Fitting a nanobody to a RelE/ParE family toxin

The site on this type II toxin-antitoxin system toxin, from Alicyclobacillaceae, mixes two kinds of chemistry. Leucine, isoleucine, valine and tryptophan side chains on its helices and strands offer greasy surface, while aspartates and glutamates lie among them. A binder has to cover the first kind without stranding the second away from water or a polar partner.

Target sequence: MREGGSSYDIVLYEDDRGNSEIADFLAQVAEDAAAGKKDAVTLKKQIDLNLELLKQAGTRIGKPYVDHIDGPIWELRPGRYRVLFVGWNGSHFVLLHHFMKSTQKTPRREIEKAKREYSQWVKSHGQ

Starting nanobody: QVQLQESGGGLVQAGGSLRLSCAASGNTYSRYRMGWYRQAPGKEREFVAAIFSSGTTYYADSVKGRFTISRDNAKNTVYLQMNSLKPEDTAVYYCASGGRRYWGQGTQVTVSS

Folding the sequences together gives this model.
Amino acid sequence: MREGGSSYDIVLYEDDRGNSEIADFLAQVAEDAAAGKKDAVTLKKQIDLNLELLKQAGTRIGKPYVDHIDGPIWELRPGRYRVLFVGWNGSHFVLLHHFMKSTQKTPRREIEKAKREYSQWVKSHGQ
Amino acid sequence: QVQLQESGGGLVQAGGSLRLSCAASGNTYSRYRMGWYRQAPGKEREFVAAIFSSGTTYYADSVKGRFTISRDNAKNTVYLQMNSLKPEDTAVYYCASGGRRYWGQGTQVTVSS
């Protein structure tokens, strides 16, 4: 049963040993927010909003919440962070990894990392 | 805080079945992915199975077709149904969430010939 009334579900990328950088990042943000750290409280609210909008309407929500990057790669834009993601199997989005925004354009190294992550995901889970 | 408690381990004959449970508490993000790992004596902890909040699952090759992971979101509980057990499945089984950030204390599974 799908959680809530959303049109899409979110899944998190993990490597072939089950490690998930993005899951660890999200858990750390939630821990810091629960401890009352001001920046984390704000960031958590932004992430929650971005993920809820993505679950409801997919990439149709558009800027400023999401942006298309390269081929199947998209990005979420919570605060000063970016989360690269892809669509998968018509009903899911896979969050690949995060990085902190330092320039207007997404660095090439992050795009290439996302492509490798997506390739590994498809190898493990299919299309 | 996230707390994870495994149960359901025990001694079983080869070919038998066990069902493990993991009761979880925690924040919204820790519920996106729950997983099972196992550690045999003298070996490193290895991935067994994972389930996302959507219900999407995946498995290590060594357990595909024999183990089934499932979840009950209302109870915040994740299950591992282990069928056709082999002596090689003997290990301490750990529930994990938040990637590899949060772990339970483990439950022993012993499969005898």

All structures and binding effects described here were computed, and none was measured. Residues are numbered sequentially along each chain, not by an antibody scheme. Mutations were always in the nanobody, and each step began from the running best.

Step 1. G98Y and Y102F changed CDR3 together. G98 had only grazed target A23, D24 and A27, while Y102 lay against target A27 and E31 and hydrogen-bonded to the latter. The pair scored level with the starting design and was not kept. The pose shifted, with Y98 reaching target L12, E14 and A23 and F102 holding no steady contact, so gains and losses may have cancelled.

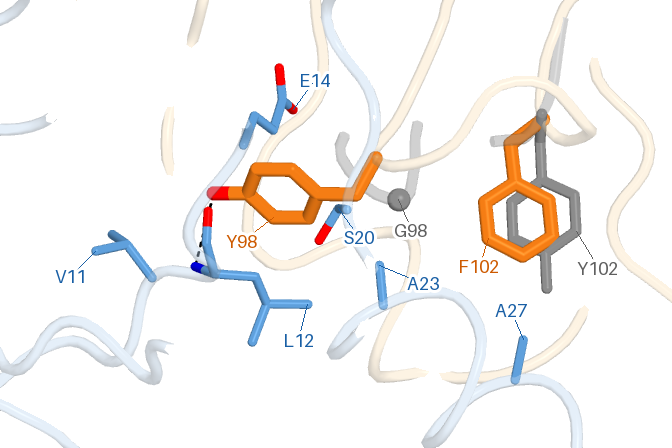
G98Y and Y102F near target L12, E14, A23 and A27, with old side chains gray, new ones orange and target residues blue. Dashes in these pictures mark polar contacts in a single prediction; the discussion ignores those that don't recur across predictions.

Step 2. Y29F removed the hydroxyl from a CDR1 tyrosine that nestled among target L26, A30, K44 and I47 and hydrogen-bonded to target D48. Predicted affinity was lower, and the mutation was dropped. No reliable pose emerged. Since the ring remained, the hydroxyl's bond to the aspartate was probably the important loss.

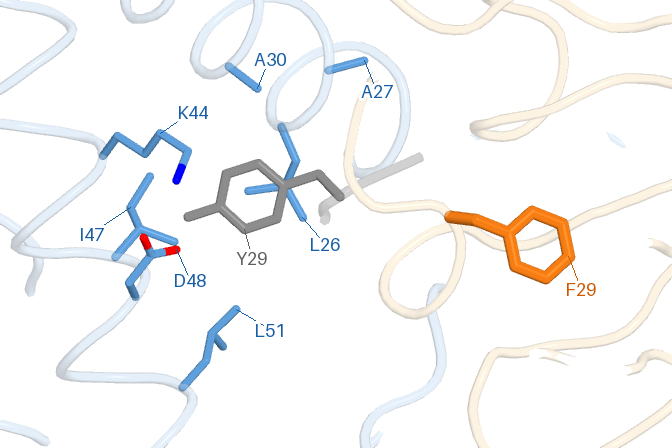
Y29F with target L26, A30, K44, I47 and D48.

Step 3. Y32N in CDR1 came with S53R in CDR2. Y32 had rested on target L12 and L51, and S53 had no lasting contact. The variant scored below the running best and was discarded. It could not be placed with confidence. Asparagine would cover leucines poorly, but either mutation could have been responsible.

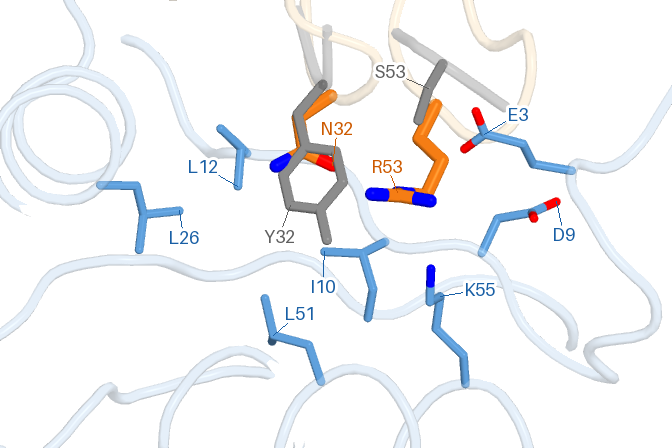
Y32N and S53R near target D9, I10, L12 and L51.

Step 4. S53K changed that same non-contacting serine alone. It was predicted to be harmful, and serine stayed. With no dependable pose, the contacts could not explain the result, though a long, positive side chain may be hard to accommodate here.

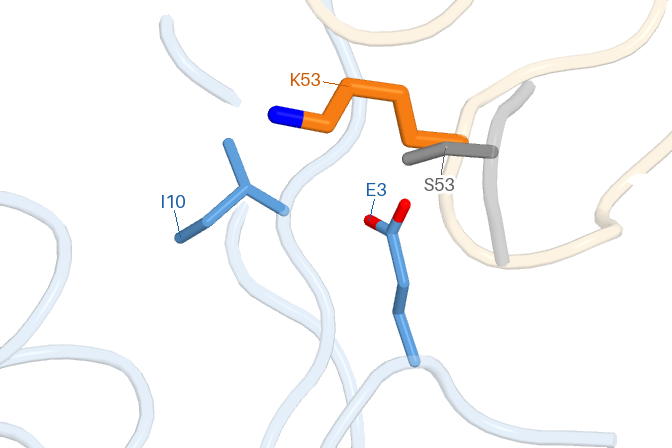
S53K near target E3 and I10.

Step 5. Y32W enlarged the ring lying on target L12 and L51, and S54G removed a CDR2 side chain that touched target D9. This design scored far above the start and became the running best. W32 kept both leucine contacts, added target I10 and hydrogen-bonded to its backbone, while G54 barely reached D9. An indole offers both a broad nonpolar face and an NH donor, which plausibly suited this strand, but the step did not separate the two mutations.

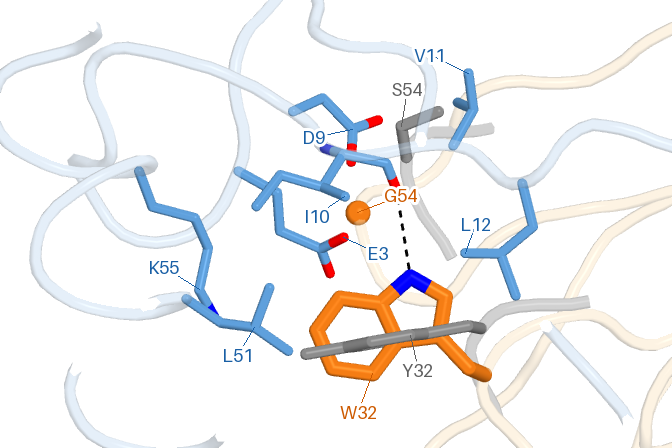
Y32W and S54G beside target D9, I10, L12 and L51.

Step 6. S53P put proline in place of the CDR2 serine that still made no steady contact. It was predicted to be harmless, without any gain, and was not adopted. P53 brushed target D9 and the backbone of binder G54 bonded to that residue, but binder W32 lost touch with target L51. The position seemed to tolerate a compact residue better than a long, charged one.

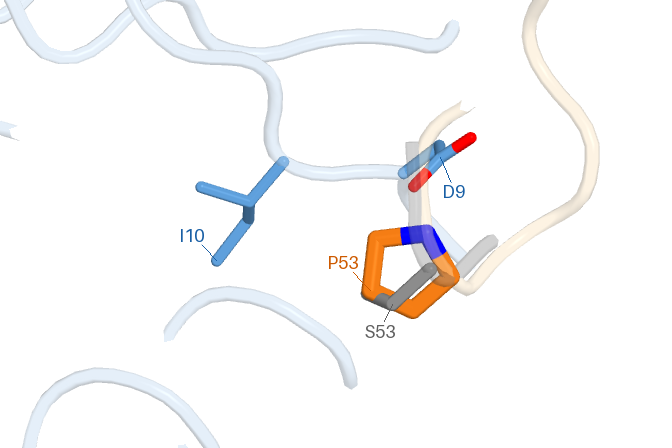
S53P beside target D9 and I10.

Step 7. Y58F took the hydroxyl off a CDR2 tyrosine that, in the running best, touched only target H125. Predicted affinity was higher, and F58 was carried forward. The ring now met target W88 and W121 as well as H125. Unlike the hydroxyl of binder Y29, this one had no hydrogen bond to give up, and removing it probably let the ring settle into the aromatic cluster.

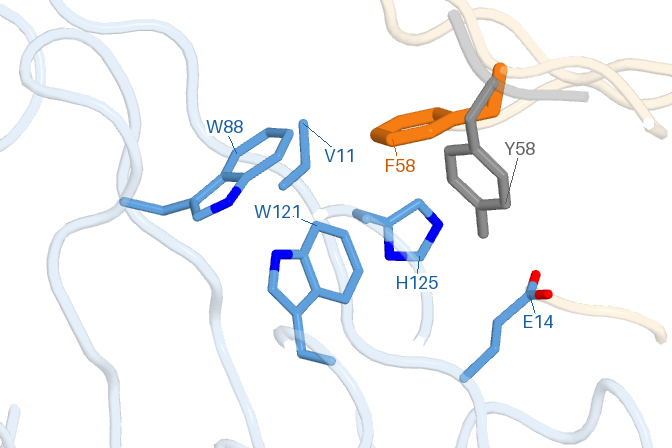
Y58F with target W88, W121 and H125.

Step 8. Y29H replaced the tyrosine that bonded to target D48 and lay among L26, A30, K44 and I47, while R100K replaced a CDR3 arginine resting on target G18. The variant was predicted to bind far worse and was set aside. It had no trustworthy pose. Histidine might lack the reach of tyrosine, in keeping with step 2, although R100K could have contributed.

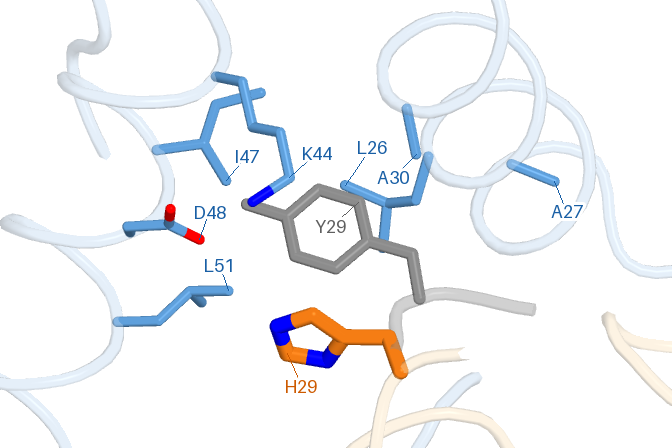
Y29H with target L26, A30, K44, I47 and D48.

Step 9. Y29K and F58L exchanged two rings for non-aromatic chains, one next to target I47 and D48, the other against target W88, W121 and H125. The pair scored far below the running best, which stood. No convincing complex was found. Lysine could in principle pair with D48, but neither new residue offers a flat packing face, and their separate costs remained unknown.

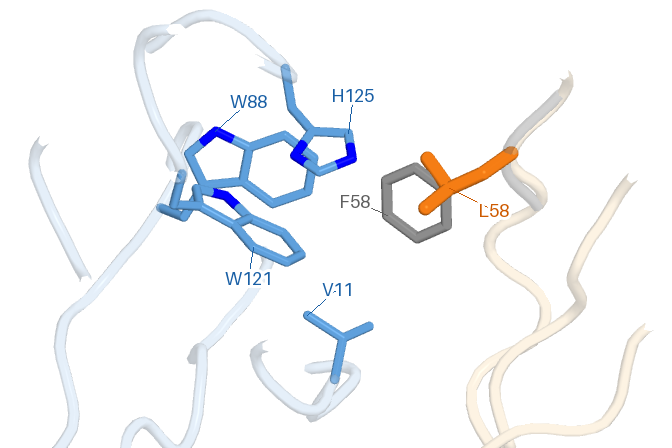
F58L with target W88, W121 and H125.

Step 10. F52L altered the CDR2 ring covering target V11 and L12. Predicted affinity was much lower, so phenylalanine was retained. L52 touched target D9 and V11 but not L12. Binder W32 also lost its hydrogen bond to target I10, and the backbone of binder T56 lost its bond to D9, suggesting that the ring helped hold its neighbours against the strand.

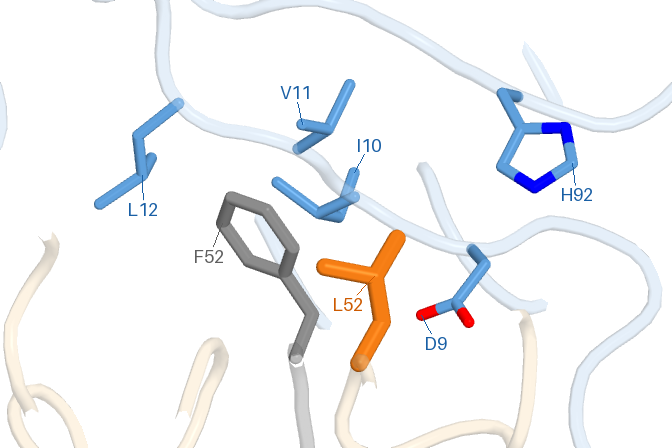
F52L beside target D9, V11 and L12.

Step 11. R101H replaced a CDR3 arginine that formed a salt bridge with target E31 and both touched and hydrogen-bonded to target Q28. It was predicted to bind worse and was rejected. H101 merely skimmed target D24. Shorter and mostly uncharged, histidine was probably a poor match for this acidic helix face.

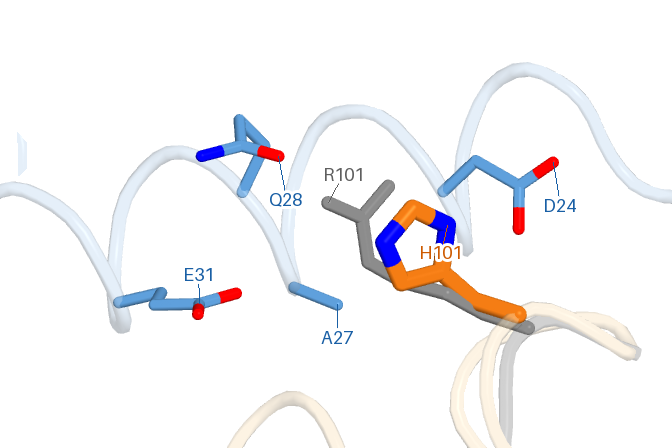
R101H facing target D24, Q28 and E31.

Step 12. T56V swapped a hydroxyl for a methyl in CDR2. T56 had hydrogen-bonded to target D9 and H92, with a backbone bond to D9 as well, and packed against target V11 and H92. The mutation was predicted to be very harmful and was not kept. V56 touched V11, H92 and target W88 but made none of those bonds. Because the two side chains are alike in shape, the missing polar contacts were the likely cause.

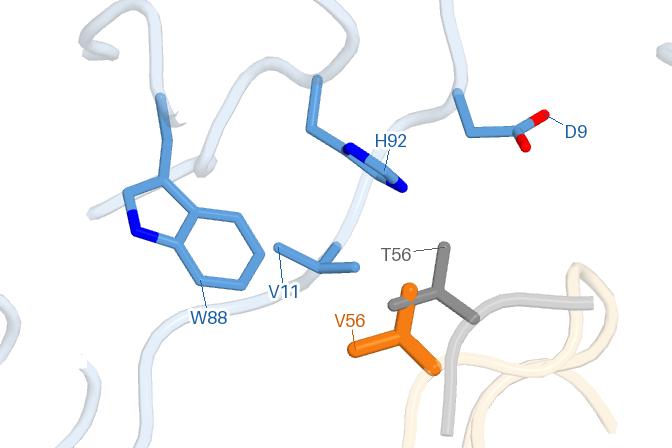
T56V among target D9, V11, W88 and H92.

Step 13. F52Y added a hydroxyl to the ring on target V11 and L12. Predicted affinity was about the same, and F52 remained. Y52 preserved both contacts and bonded to the backbone of L12. That bond may only have repaid the cost of taking the hydroxyl out of water. Together with step 10, this pointed to the ring as the essential feature.

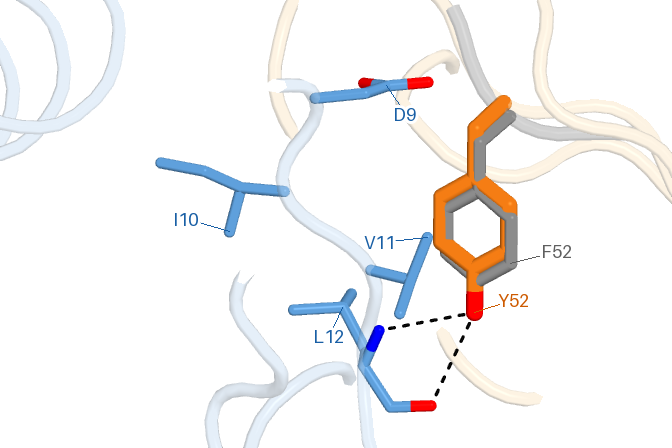
F52Y beside target V11 and L12.

Step 14. W32Y and F58Y restored two starting tyrosines. W32 had bonded to the backbone of target I10 and covered I10, L12, L26 and L51, while F58 met target W88, W121 and H125. The variant scored far below the running best and was abandoned. Its pose was uncertain. It differed from the start only by S54G, so the glycine alone seemed insufficient to explain the gain in step 5.

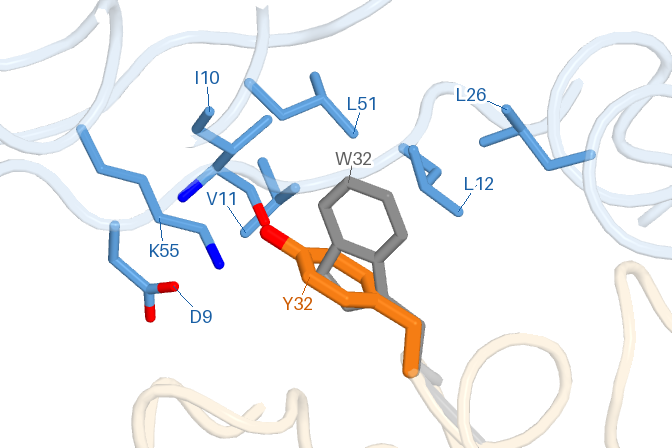
W32Y near target I10, L12, L26 and L51.

Step 15. R33S shortened a CDR1 arginine that lay against target E14 and formed a salt bridge with it. The design was predicted to bind much worse, and arginine stayed. No confident placement was obtained. Serine has neither the charge nor the length to replace that pairing, which probably helped anchor the nanobody.

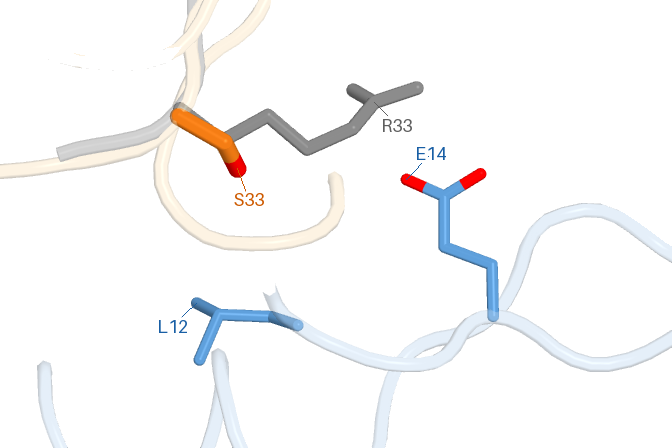
R33S near target L12 and E14.

Step 16. Y102G removed the CDR3 side chain that rested on target A27 and hydrogen-bonded to target E31. Predicted affinity was far lower, and the mutation was dropped. G102 made no steady contact, and its binder neighbours loosened, R100 leaving target G18 and R101 losing its bond to target Q28. The ring may have braced the loop, a job that phenylalanine could still have done in step 1.

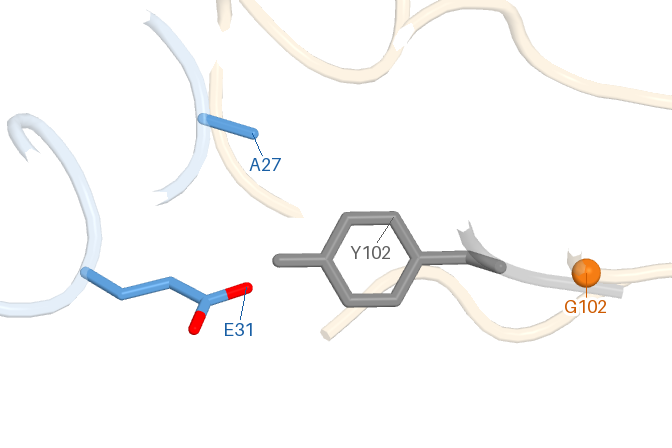
Y102G opposite target A27 and E31.

Step 17. G99S gave a side chain to a CDR3 glycine that lightly touched target E14, S20 and A23. It was predicted to be helpful and joined the running best. S99 hydrogen-bonded to E14, and binder R101 gained contact with target A27. A small donor probably suited the space, giving the glutamate another partner alongside binder R33.

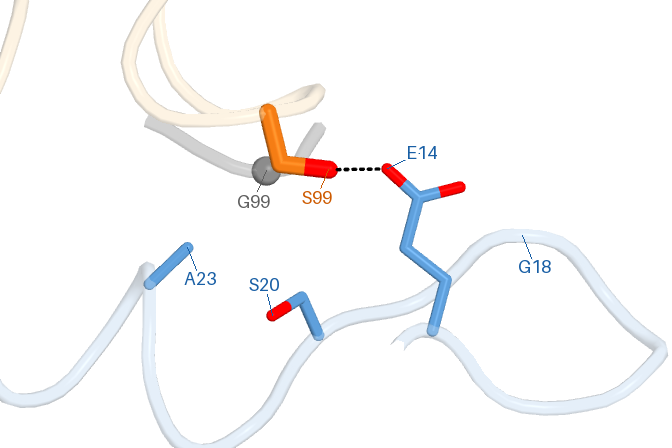
G99S near target E14, S20 and A23.

Step 18. G54S returned serine to the CDR2 position where glycine just grazed target D9. It scored far below the running best, so glycine was kept. S54 touched D9 and hydrogen-bonded to it, but binder W32 lost its bond to target I10 and binder T56 no longer packed against target H92. The side chain may have held the nanobody slightly off the strand. With step 14, this suggested that W32 and G54 worked together.

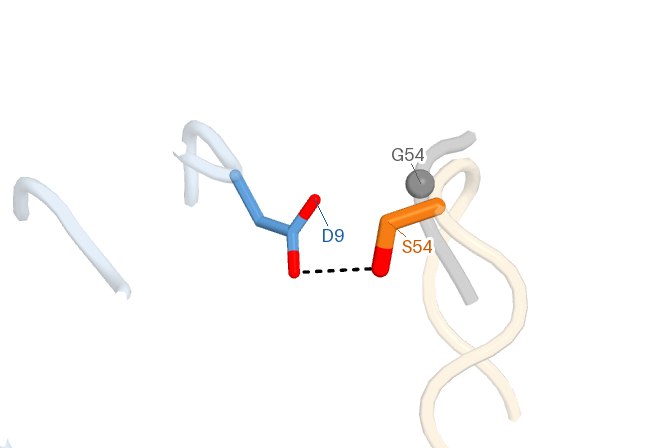
G54S beside target D9.

The best design overall came from step 17 and carried Y32W, S54G, Y58F and G99S. It was predicted to bind far better than the start, with a confidently modelled interface.

Final nanobody: QVQLQESGGGLVQAGGSLRLSCAASGNTYSRWRMGWYRQAPGKEREFVAAIFSGGTTFYADSVKGRFTISRDNAKNTVYLQMNSLKPEDTAVYYCASGSRRYWGQGTQVTVSS

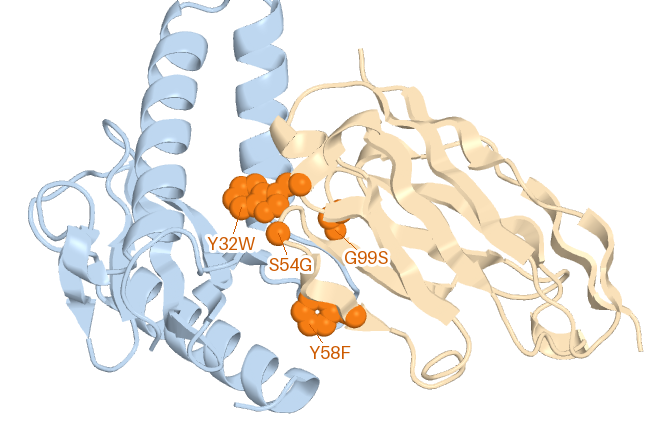
The final complex, with the target pale blue, the nanobody pale orange and the side chains that differ from the start as orange spheres.

For this target, the predictions favored aromatic rings on the nonpolar patches: binder W32 against target I10, L12, L26 and L51, phenylalanine or tyrosine at binder 52 over target V11 and L12, and binder F58 among target W88, W121 and H125. They favored a polar partner for each nearby acid, with binder Y29 at target D48, T56 at D9, R33 and S99 at E14, and R101 and Y102 on the helix bearing D24 and E31. CDR2 did best with glycine at 54 and a compact residue at 53.

The changes to avoid were shrinking the rings at binder 52 and 102, removing the hydroxyls at 29 and 56, giving up the arginines at 33 and 101, and placing a long, positive side chain at 53. An extra hydrogen bond was not enough by itself, and one gained at the expense of neighbouring contacts could leave predicted affinity much lower.